The target is a lipid/polyisoprenoid-binding YceI-like domain-containing protein from unclassified Deltaproteobacteria.

Target sequence: MKKTRVFWGIAILIVTSSCFHGRSSSGVVGYRGQTVFLKKDLSYKVGVLPKEWRVLKTPVKAAAFHNDGSHATISTDAFCGASFEDLPLKTLTGHLFAGTSKHNVIKEDEFSLDGRGALRTISTGTVDGIALKFDSVVVKKNNCTFDFIYISPPENYDGGVADFENFYIGFSF

Starting antibody Fv, with VH and VL each numbered sequentially: VH: EVKLQESGPSLVKPSQTLSLTCSVTGDSIKDMWWSWIRQFPGNRLEYMGFVSSSGSTNYNPSLKSRISITRDTSKNQYYLDLNSVTTEDTAVYYCANLDKGYWGQGTTVTVSS VL: DIELTQSPATLSVTPGNSVSISCRASQSASGWSKINQFFWYQQKSHESPRLLIKYANRLHSGIPSRFSGSGSGTDFTLSINSVETEDLAVYFCQQEHDYLRTFGGGTKLEIK

Computed backbone of the complex, before any changes:
């Protein structure tokens, strides 16, 4: 029996599980201010999150933030160089949800983010019997894949989505 | 550094098709979004439309069925075709990636008999 | 379509003074995936437009800090502190709504 059956522990585990599928290793080494730091002295910018989103400290997790009130998580990750896969954005998005059962895409939007093609996907699925709603953005630049993921109980999704939008719209690399 | 350069005819007769090329150097166009903008005499700017990183297009409704924007990633070029031109299509034509602030130098096209 | 109305159409200023240019949208812009899609451009004679401000208030890389943007909803402002003679140009606002971009009519800044 895994300790991650606890409600908020499951949210943290789900973010970690998504990082295990379709990726060699995260390139993220730190986060400070609005800057996500990568290996080889690279970095990218993200938007501001309100103080309700506290930083999660995990040994293997990209920049991740949790809202204790809504039980939601926002995270971002980057895969560069040897970890970069030059695949269609829809395929890269599918890799994020490989550990999710009954994954169902509700809405997709192709848009321009920092001048490059990005794909936003709103979807639902089940992880360890828990129903969740997902909002993801994937973009490629300079031999890196970047992802932004918002995970929420379905009933709480609307409360955090604006914060997630402000977070990924600040992307600059 | 990324550079954009428009090319094509400077004089087009009414009722003909205006065809322009944007050549991009310094980066691949494959994963980016690319727009055409024109500037009329008197400085008014008009957004014409884009071609996306997936090849999808969206056009200004004012240009409706007259416009086509296409790309060729193997040549690192994208294109504007504007059908059935009139003298009101006389303008400076720019290619651009607006989010990055990349603009070509512009090419003047005169529509005249 | 969102119409953008700039005012004034022309400004005359002595170097060292500050100016503001207003841009009013006919309605608030919205996009499903993109928010705050409001931009300011400078165009000098015989040049292409130059991006100054993106997302209403973010200074574009390489632009002097005397330029700043503010506003939300339907009302936006470009401010130039301590105008310099090289700021002689036409200034345009631009917004994006549902993948369609529109530009303001321009404001000509003249230097006295």
């Amino acid at each position: 029996m895994k300790k991650t059956r606890v409600f908020w522990g499951i949210a943290i585990l789900i973010v970690t599980s998504s990082c295990f599928h379709g990726r060699s290793s995260s390139g993220v080494v730190g986060y400070r201010g609005q800057t996500v730091f990568l290996k080889k002295d690279l970095s990218y910018k993200v938007g501001v999150l309100p103080k309700e989103w506290r930083v999660l400290k995990t040994p293997v997790k990209a920049a991740a933030f949790h809202n204790d009130g809504s039980h939601a998580t926002i995270s971002t990750d980057a895969f560069c160089g040897a970890s970069f896969e030059d695949l269609p954005l829809k395929t890269l998005t599918g890799h994020l949800f490989a550990g999710t059962s009954k994954h169902n895409v509700i809405k997709e939007d192709e848009f321009s983010l920092d001048g490059r093609g990005a794909l936003r996907t709103i979807s639902t699925g089940t992880v360890d019997g828990i129903a969740l709603k997902f909002d993801s953005v994937v973009v490629k630049k300079n031999n890196c894949t970047f992802d932004f993921i918002y995970i929420s109980p379905p009933e709480n999704y609307d409360g955090g989505v604006a914060d997630f939008e402000n977070f990924y719209i600040g992307f600059s690399f | 550094e990324v550079k954009l350069q428009e090319s094509g005819p400077s004089l087009v007769k009414p009722s003909q098709t205006l065809s322009l090329t944007c050549s991009v150097t310094g980066d691949s166009i494959k994963d980016m979004w690319w727009s055409w903008i024109r500037q009329f005499p008197g400085n008014r700017l008009e957004y014409m439309g884009f071609v996306s990183s997936s090849g999808s297009t969206n056009y200004n409704p004012s240009l409706k069925s007259r416009i086509s924007i296409t790309r060729d990633t193997s040549k690192n070029q994208y294109y504007l075709d504007l059908n059935s031109v009139t003298t009101e299509d006389t303008a400076v034509y720019y290619c651009a990636n607006l989010d990055k602030g990349y603009w070509g130098q512009g090419t003047t096209v005169t529509v005249s008999s | 379509d969102i119409e953008l109305t700039q005012s004034p159409a022309t400004l005359s200023v002595t170097p060292g003074n500050s100016v503001s240019i207003s841009c009013r949208a006919s309605q608030s812009a919205s996009g499903w995936s993109k928010i705050n899609q409001f931009f300011w451009y400078q165009q000098k004679s015989h040049e292409s437009p130059r991006l100054l401000i993106k997302y209403a208030n973010r200074l574009h890389s390489g632009i002097p800090s005397r330029f700043s943007g503010s506003g939300s909803g339907t009302d936006f402002t470009l401010s130039i502190n301590s105008v310099e003679t090289e700021d002689l140009a036409v200034y345009f606002c631009q917004q994006e709504h549902d993948y369609l971009r529109t530009f303001g009519g321009g404001t000509k800044l003249e230097i006295k």

All structures and binding changes here are computed predictions, not measurements.

## Variant 1: VL 33 and 99

The replacements are VL Ser33 to Asp and VL Tyr99 to Phe. Both original residues hydrogen-bond to target Asp109. The serine also contacts target Phe111, Arg120 and Tyr168, and the tyrosine bonds to the backbone of target Glu110. At first pass, the pair seems to hurt predicted binding badly, and the starting design stays. No reliable pose emerges. A carboxylate beside target Asp109 and the missing tyrosine hydroxyl are both plausible causes.

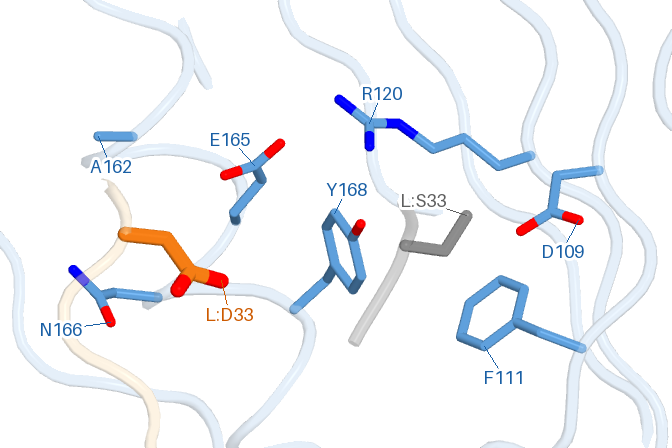
VL Ser33 to Asp, overlaid on the earlier pose, with the old side chain gray, the new one orange, and target residues including Asp109, Phe111 and Arg120 blue. Throughout, dashed lines are the polar contacts of just the one model drawn; the text follows the consensus of the predictions, so the two can differ.

## Variant 2: VH 31, VL 33 and 58

This variant combines VH Asp31 to Thr, VL Ser33 to Asn and VL Arg58 to Asn. The aspartate forms a salt bridge with target Arg116, the serine bonds to target Asp109, and the arginine grazes target Gly170. Predicted binding is sharply reduced, so none is kept. The complex is too uncertain to show new contacts, and the three effects cannot be separated.

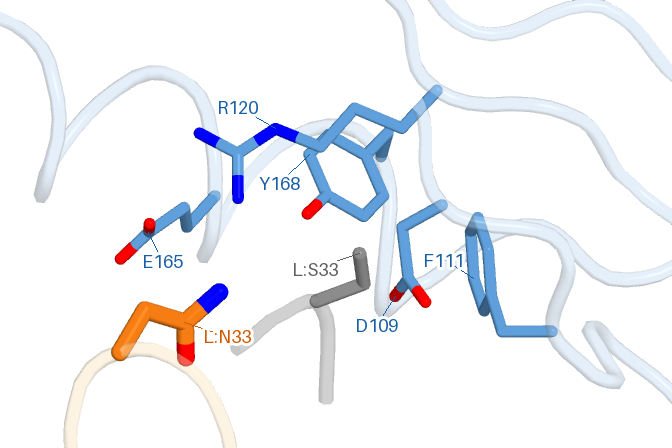
VL Ser33 to Asn, overlaid on the earlier pose, near target Asp109, Phe111 and Arg120.

## Variant 3: VL 99

VL Tyr99 to Leu replaces the CDR-L3 residue that hydrogen-bonds to target Asp109 and the Glu110 backbone. The model suggests this probably impairs binding severely, and it is dropped. Leucine only brushes target Glu110, and VH Trp33 loses its backbone bond to target Gly115. The starting design seems to depend on a polar side chain reaching this acidic strand.

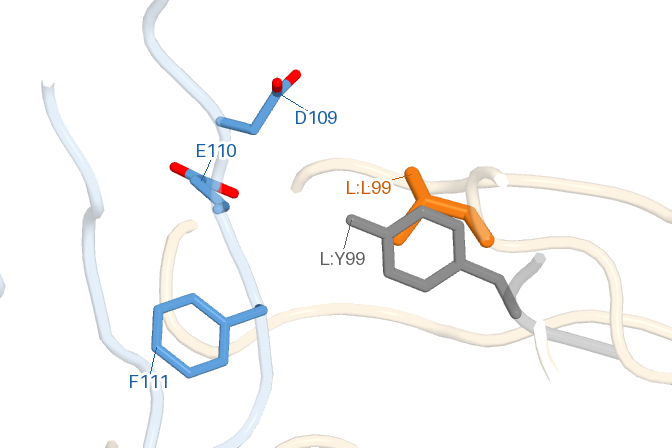
VL Tyr99 to Leu beside target Asp109, Glu110 and Phe111.

## Variant 4: VH 30

VH Lys30 to Thr replaces a CDR-H1 residue that pairs with target Asp86 while lying near the like-charged target Lys140. The variant is predicted to bind far less strongly than the best design so far, which remains the starting one. It yields no dependable pose. Threonine is short and neutral, so the likely cost is the salt bridge, which appears to outweigh any relief from repulsion.

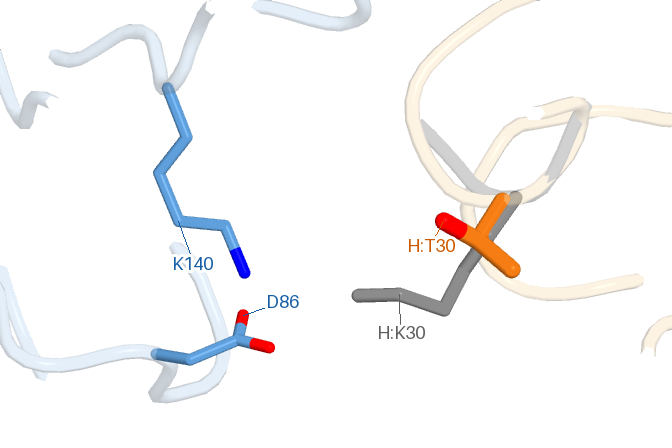
VH Lys30 to Thr with target Asp86 and Lys140.

## Variant 5: VL 37

VL Gln37 to Trp changes a CDR-L1 residue in faint contact with target Ile169. For predicted binding the replacement is beneficial, and it is carried forward. Tryptophan lightly touches both Phe111 and Ile169 on the target, a hydrophobic patch that plausibly suits an aromatic ring. Such light contact may not explain the whole gain: VH Asp99 also acquires bonds to the backbone of target Asp114 and Gly115.

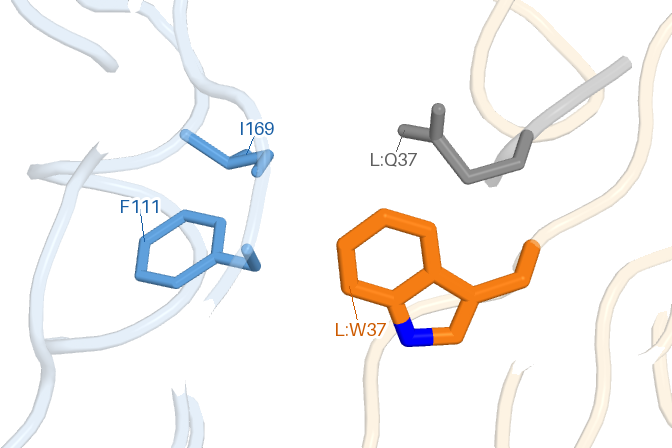
VL Gln37 to Trp beside target Phe111 and Ile169.

## Variant 6: VH 99, VL 33 and 99

The replacements are VH Asp99 to Glu, VL Ser33 to Thr and VL Tyr99 to His. The aspartate lies against target Ser112 and bonds to the Asp114 and Gly115 backbone. The serine now bonds to target Glu165, and the tyrosine to target Asp109 and Glu110.

With these in place, the binder is expected to bind more tightly, and all three are kept. Glutamate hydrogen-bonds to target Ser112, while threonine only skims target Arg120 and Glu165. Histidine preserves both of tyrosine's bonds and adds packing against target Phe111. Keeping polar partners along this strand may help, but no single replacement can be credited.

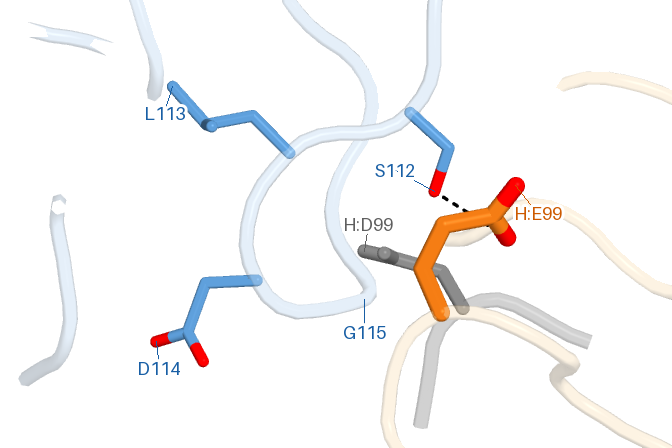
VH Asp99 to Glu beside target Ser112, Leu113, Asp114 and Gly115.

## Variant 7: VL 38

VL Phe38 to Leu alters a residue with no lasting target contact. On a quick look, it seems neutral for predicted binding, and the variant is set aside. Leucine also stays clear of the target, which probably explains the lack of effect.

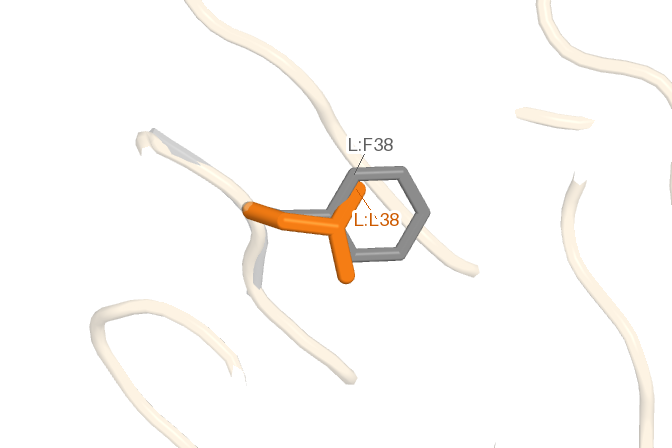
VL Phe38 to Leu, with no target residue near enough to draw.

## Variant 8: VH 27 and 28, VL 55

This variant makes VH Asp27 to Ser, VH Ser28 to Arg and VL Tyr55 to Ile. The aspartate forms a salt bridge with target Arg116, which the serine grazes, and the tyrosine rests on target Ile169. Binding is tentatively predicted to fall, and variant 6 remains the best design so far. The new arginine pairs with target Glu85, but VH Ser27 and VL Ile55 make no stable contact. The new salt bridge apparently fails to offset the losses.

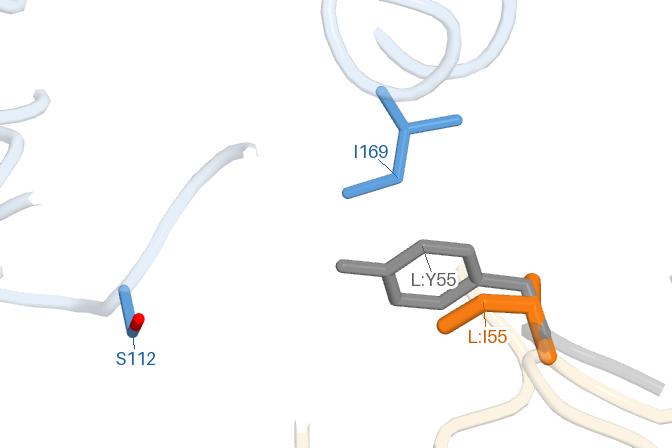
VL Tyr55 to Ile with target Ser112 and Ile169.

## Variant 9: VH 28, VL 35 and 55

The replacements are VH Ser28 to Ala, VL Ile35 to Phe and VL Tyr55 to Gln. The serine grazes target Arg116, the isoleucine sits against Glu165, Tyr168 and Ile169 of a target helix, and the tyrosine also meets that Ile169. Together they probably impair binding greatly, according to the model, and are discarded. Phenylalanine keeps the same helix partners, while alanine and glutamine lose touch with the target. VH Glu99 also loses its bond to target Ser112. Lost tyrosine packing or a bulkier residue against the helix could contribute.

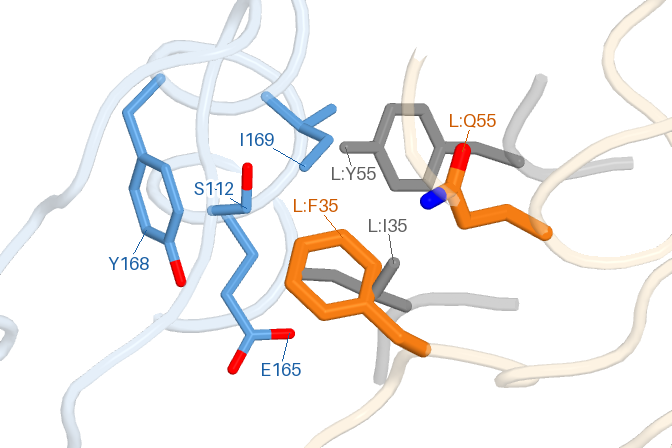
VL Ile35 to Phe and VL Tyr55 to Gln with target Ser112, Glu165, Tyr168 and Ile169.

## Variant 10: VH 31 and 33, VL 33

This variant combines VH Asp31 to Tyr, VH Trp33 to Leu and VL Thr33 to Val. The aspartate now pairs with target Lys140, the tryptophan covers target Glu110, Phe111 and Ser112, and the threonine skims target Arg120 and Glu165. It seems from the prediction to bind much less strongly than the best design so far, and is dropped. No trustworthy pose results. Losing a salt bridge and a broad aromatic surface together is a plausible cause.

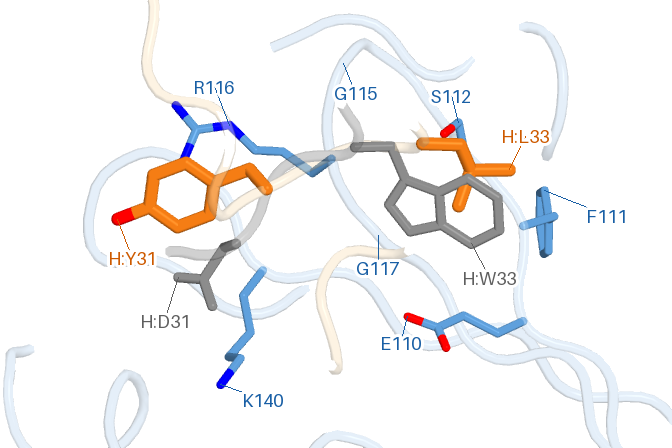
VH Trp33 to Leu and VH Asp31 to Tyr with target Glu110, Phe111, Ser112 and Lys140.

## Variant 11: VH 34, VL 38

VH Trp34 to Leu is paired with VL Phe38 to Leu. Neither original residue contacts the target consistently. The pair is beneficial for computed binding, and both are carried forward. Neither leucine engages the target, but VH Asp31 gains packing on target Lys140, VH Asn97 bonds to target Ser112, and VH Glu99 reaches target Leu113. A few contacts disappear, including that of VL His99 with the target Glu110 backbone. Since the VL replacement was neutral alone, VH Leu34 or the combination probably acts indirectly, by repositioning the loops.

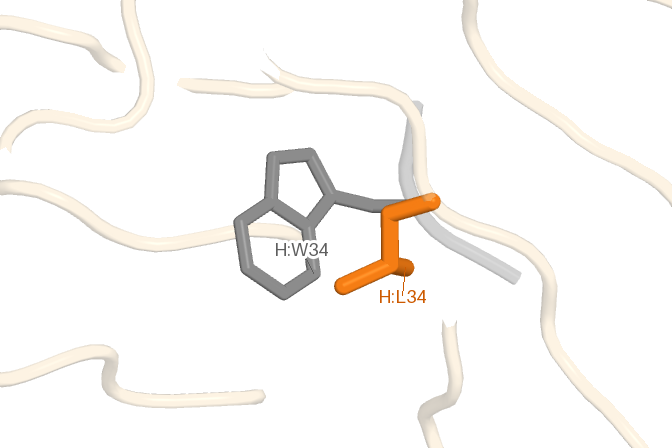
VH Trp34 to Leu, with no target residue within drawing range.

## Variant 12: VH 31 and 53

The replacements are VH Asp31 to Glu and VH Ser53 to Phe. The aspartate pairs with target Lys140 and makes a backbone bond to target Gly117, while the serine lightly touches target Leu89, Glu110 and Gly117. With both in place, the binder is expected to bind about as before, so variant 11 stays. Glutamate reproduces aspartate's contacts. Phenylalanine packs against the serine's three neighbors and target Ala118, yet the added contact brings no evident net gain.

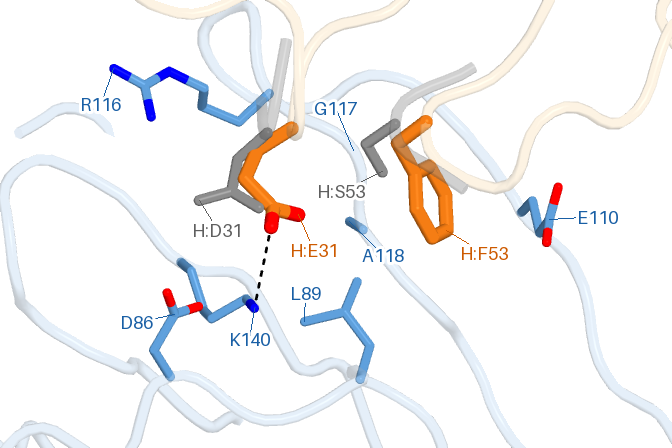
VH Asp31 to Glu and VH Ser53 to Phe among target Asp86, Leu89, Glu110, Gly117 and Lys140.

## Variant 13: VH 31, VL 55

Here VH Asp31 to Glu accompanies VL Tyr55 to Leu. The aspartate pairs with target Lys140, and the tyrosine lies on target Ile169. At first pass, the pair seems to hurt predicted binding, and it is not kept. Both new residues retain those contacts, but VH Asn97 and VH Glu99 lose their bonds to target Ser112. Because glutamate appeared tolerated in variant 12, suspicion falls on the leucine, though it is never tested alone.

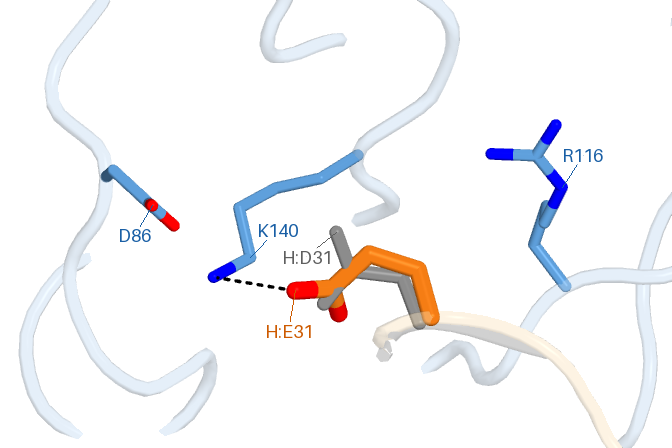
VH Asp31 to Glu near target Asp86, Arg116 and Lys140.

## Variant 14: VL 99

VL His99 to Asn replaces a residue that hydrogen-bonds to target Asp109. Predicted binding is, tentatively, unchanged, and histidine stays. Asparagine makes no persistent target contact, so the bond seems dispensable here. Improved contacts elsewhere may make this design less dependent on the position than the starting one was.

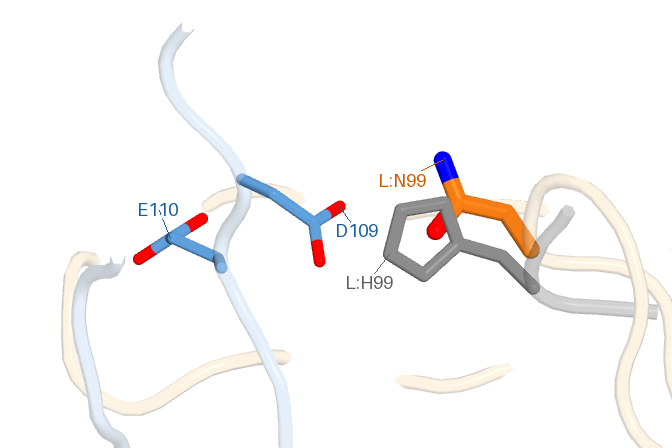
VL His99 to Asn with target Asp109 and Glu110.

## The resulting design and the target's preferences

The best design overall is variant 11: VH: EVKLQESGPSLVKPSQTLSLTCSVTGDSIKDMWLSWIRQFPGNRLEYMGFVSSSGSTNYNPSLKSRISITRDTSKNQYYLDLNSVTTEDTAVYYCANLEKGYWGQGTTVTVSS VL: DIELTQSPATLSVTPGNSVSISCRASQSASGWTKINWLFWYQQKSHESPRLLIKYANRLHSGIPSRFSGSGSGTDFTLSINSVETEDLAVYFCQQEHDHLRTFGGGTKLEIK

It carries VH Leu34 and Glu99 with VL Thr33, Trp37, Leu38 and His99. It is predicted to bind far better than the starting design, with a confidently modelled interface.

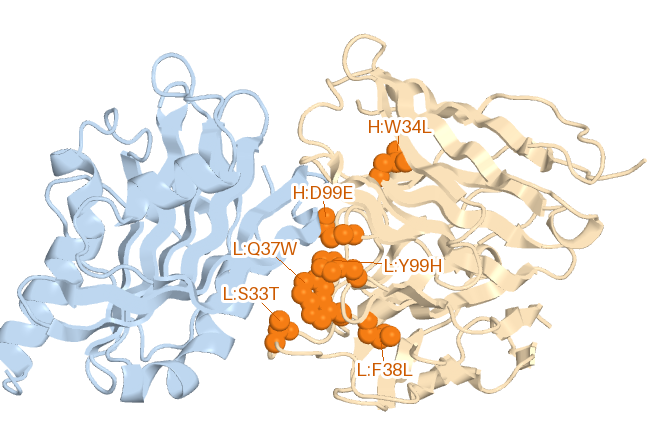
The final complex, with the target pale blue, the binder pale orange and the side chains changed from the start as orange spheres.

The predictions favor complementary charges around the target's loops and strands. VH Lys30 to target Asp86 has the most direct support, alongside VH Asp27 to target Arg116, an acid at VH 31 to target Lys140, and VH Lys100 to target Asp114.

Along the target's strand from Asp109 to Ser112, they favor aromatic cover from VH Trp33 and hydrogen bonds, from VH Ser52 and Ser54 to Glu110 and from VH Asn97 and Glu99 to Ser112. VL Trp32 packs nearby against target Arg120 and Ile122. Around target Ile169, the preferred side chains are hydrophobic or aromatic: VL Ile35, Trp37 and Tyr55.

The predictions argue against removing the charge at VH 30 or placing leucine at VL 99, where the polar histidine and asparagine are both tolerated in later designs. They also caution against replacing VL Tyr55, VH Trp33 or the acids at VH 27 and 31 with the neutral residues tried, though that evidence comes only from combined replacements.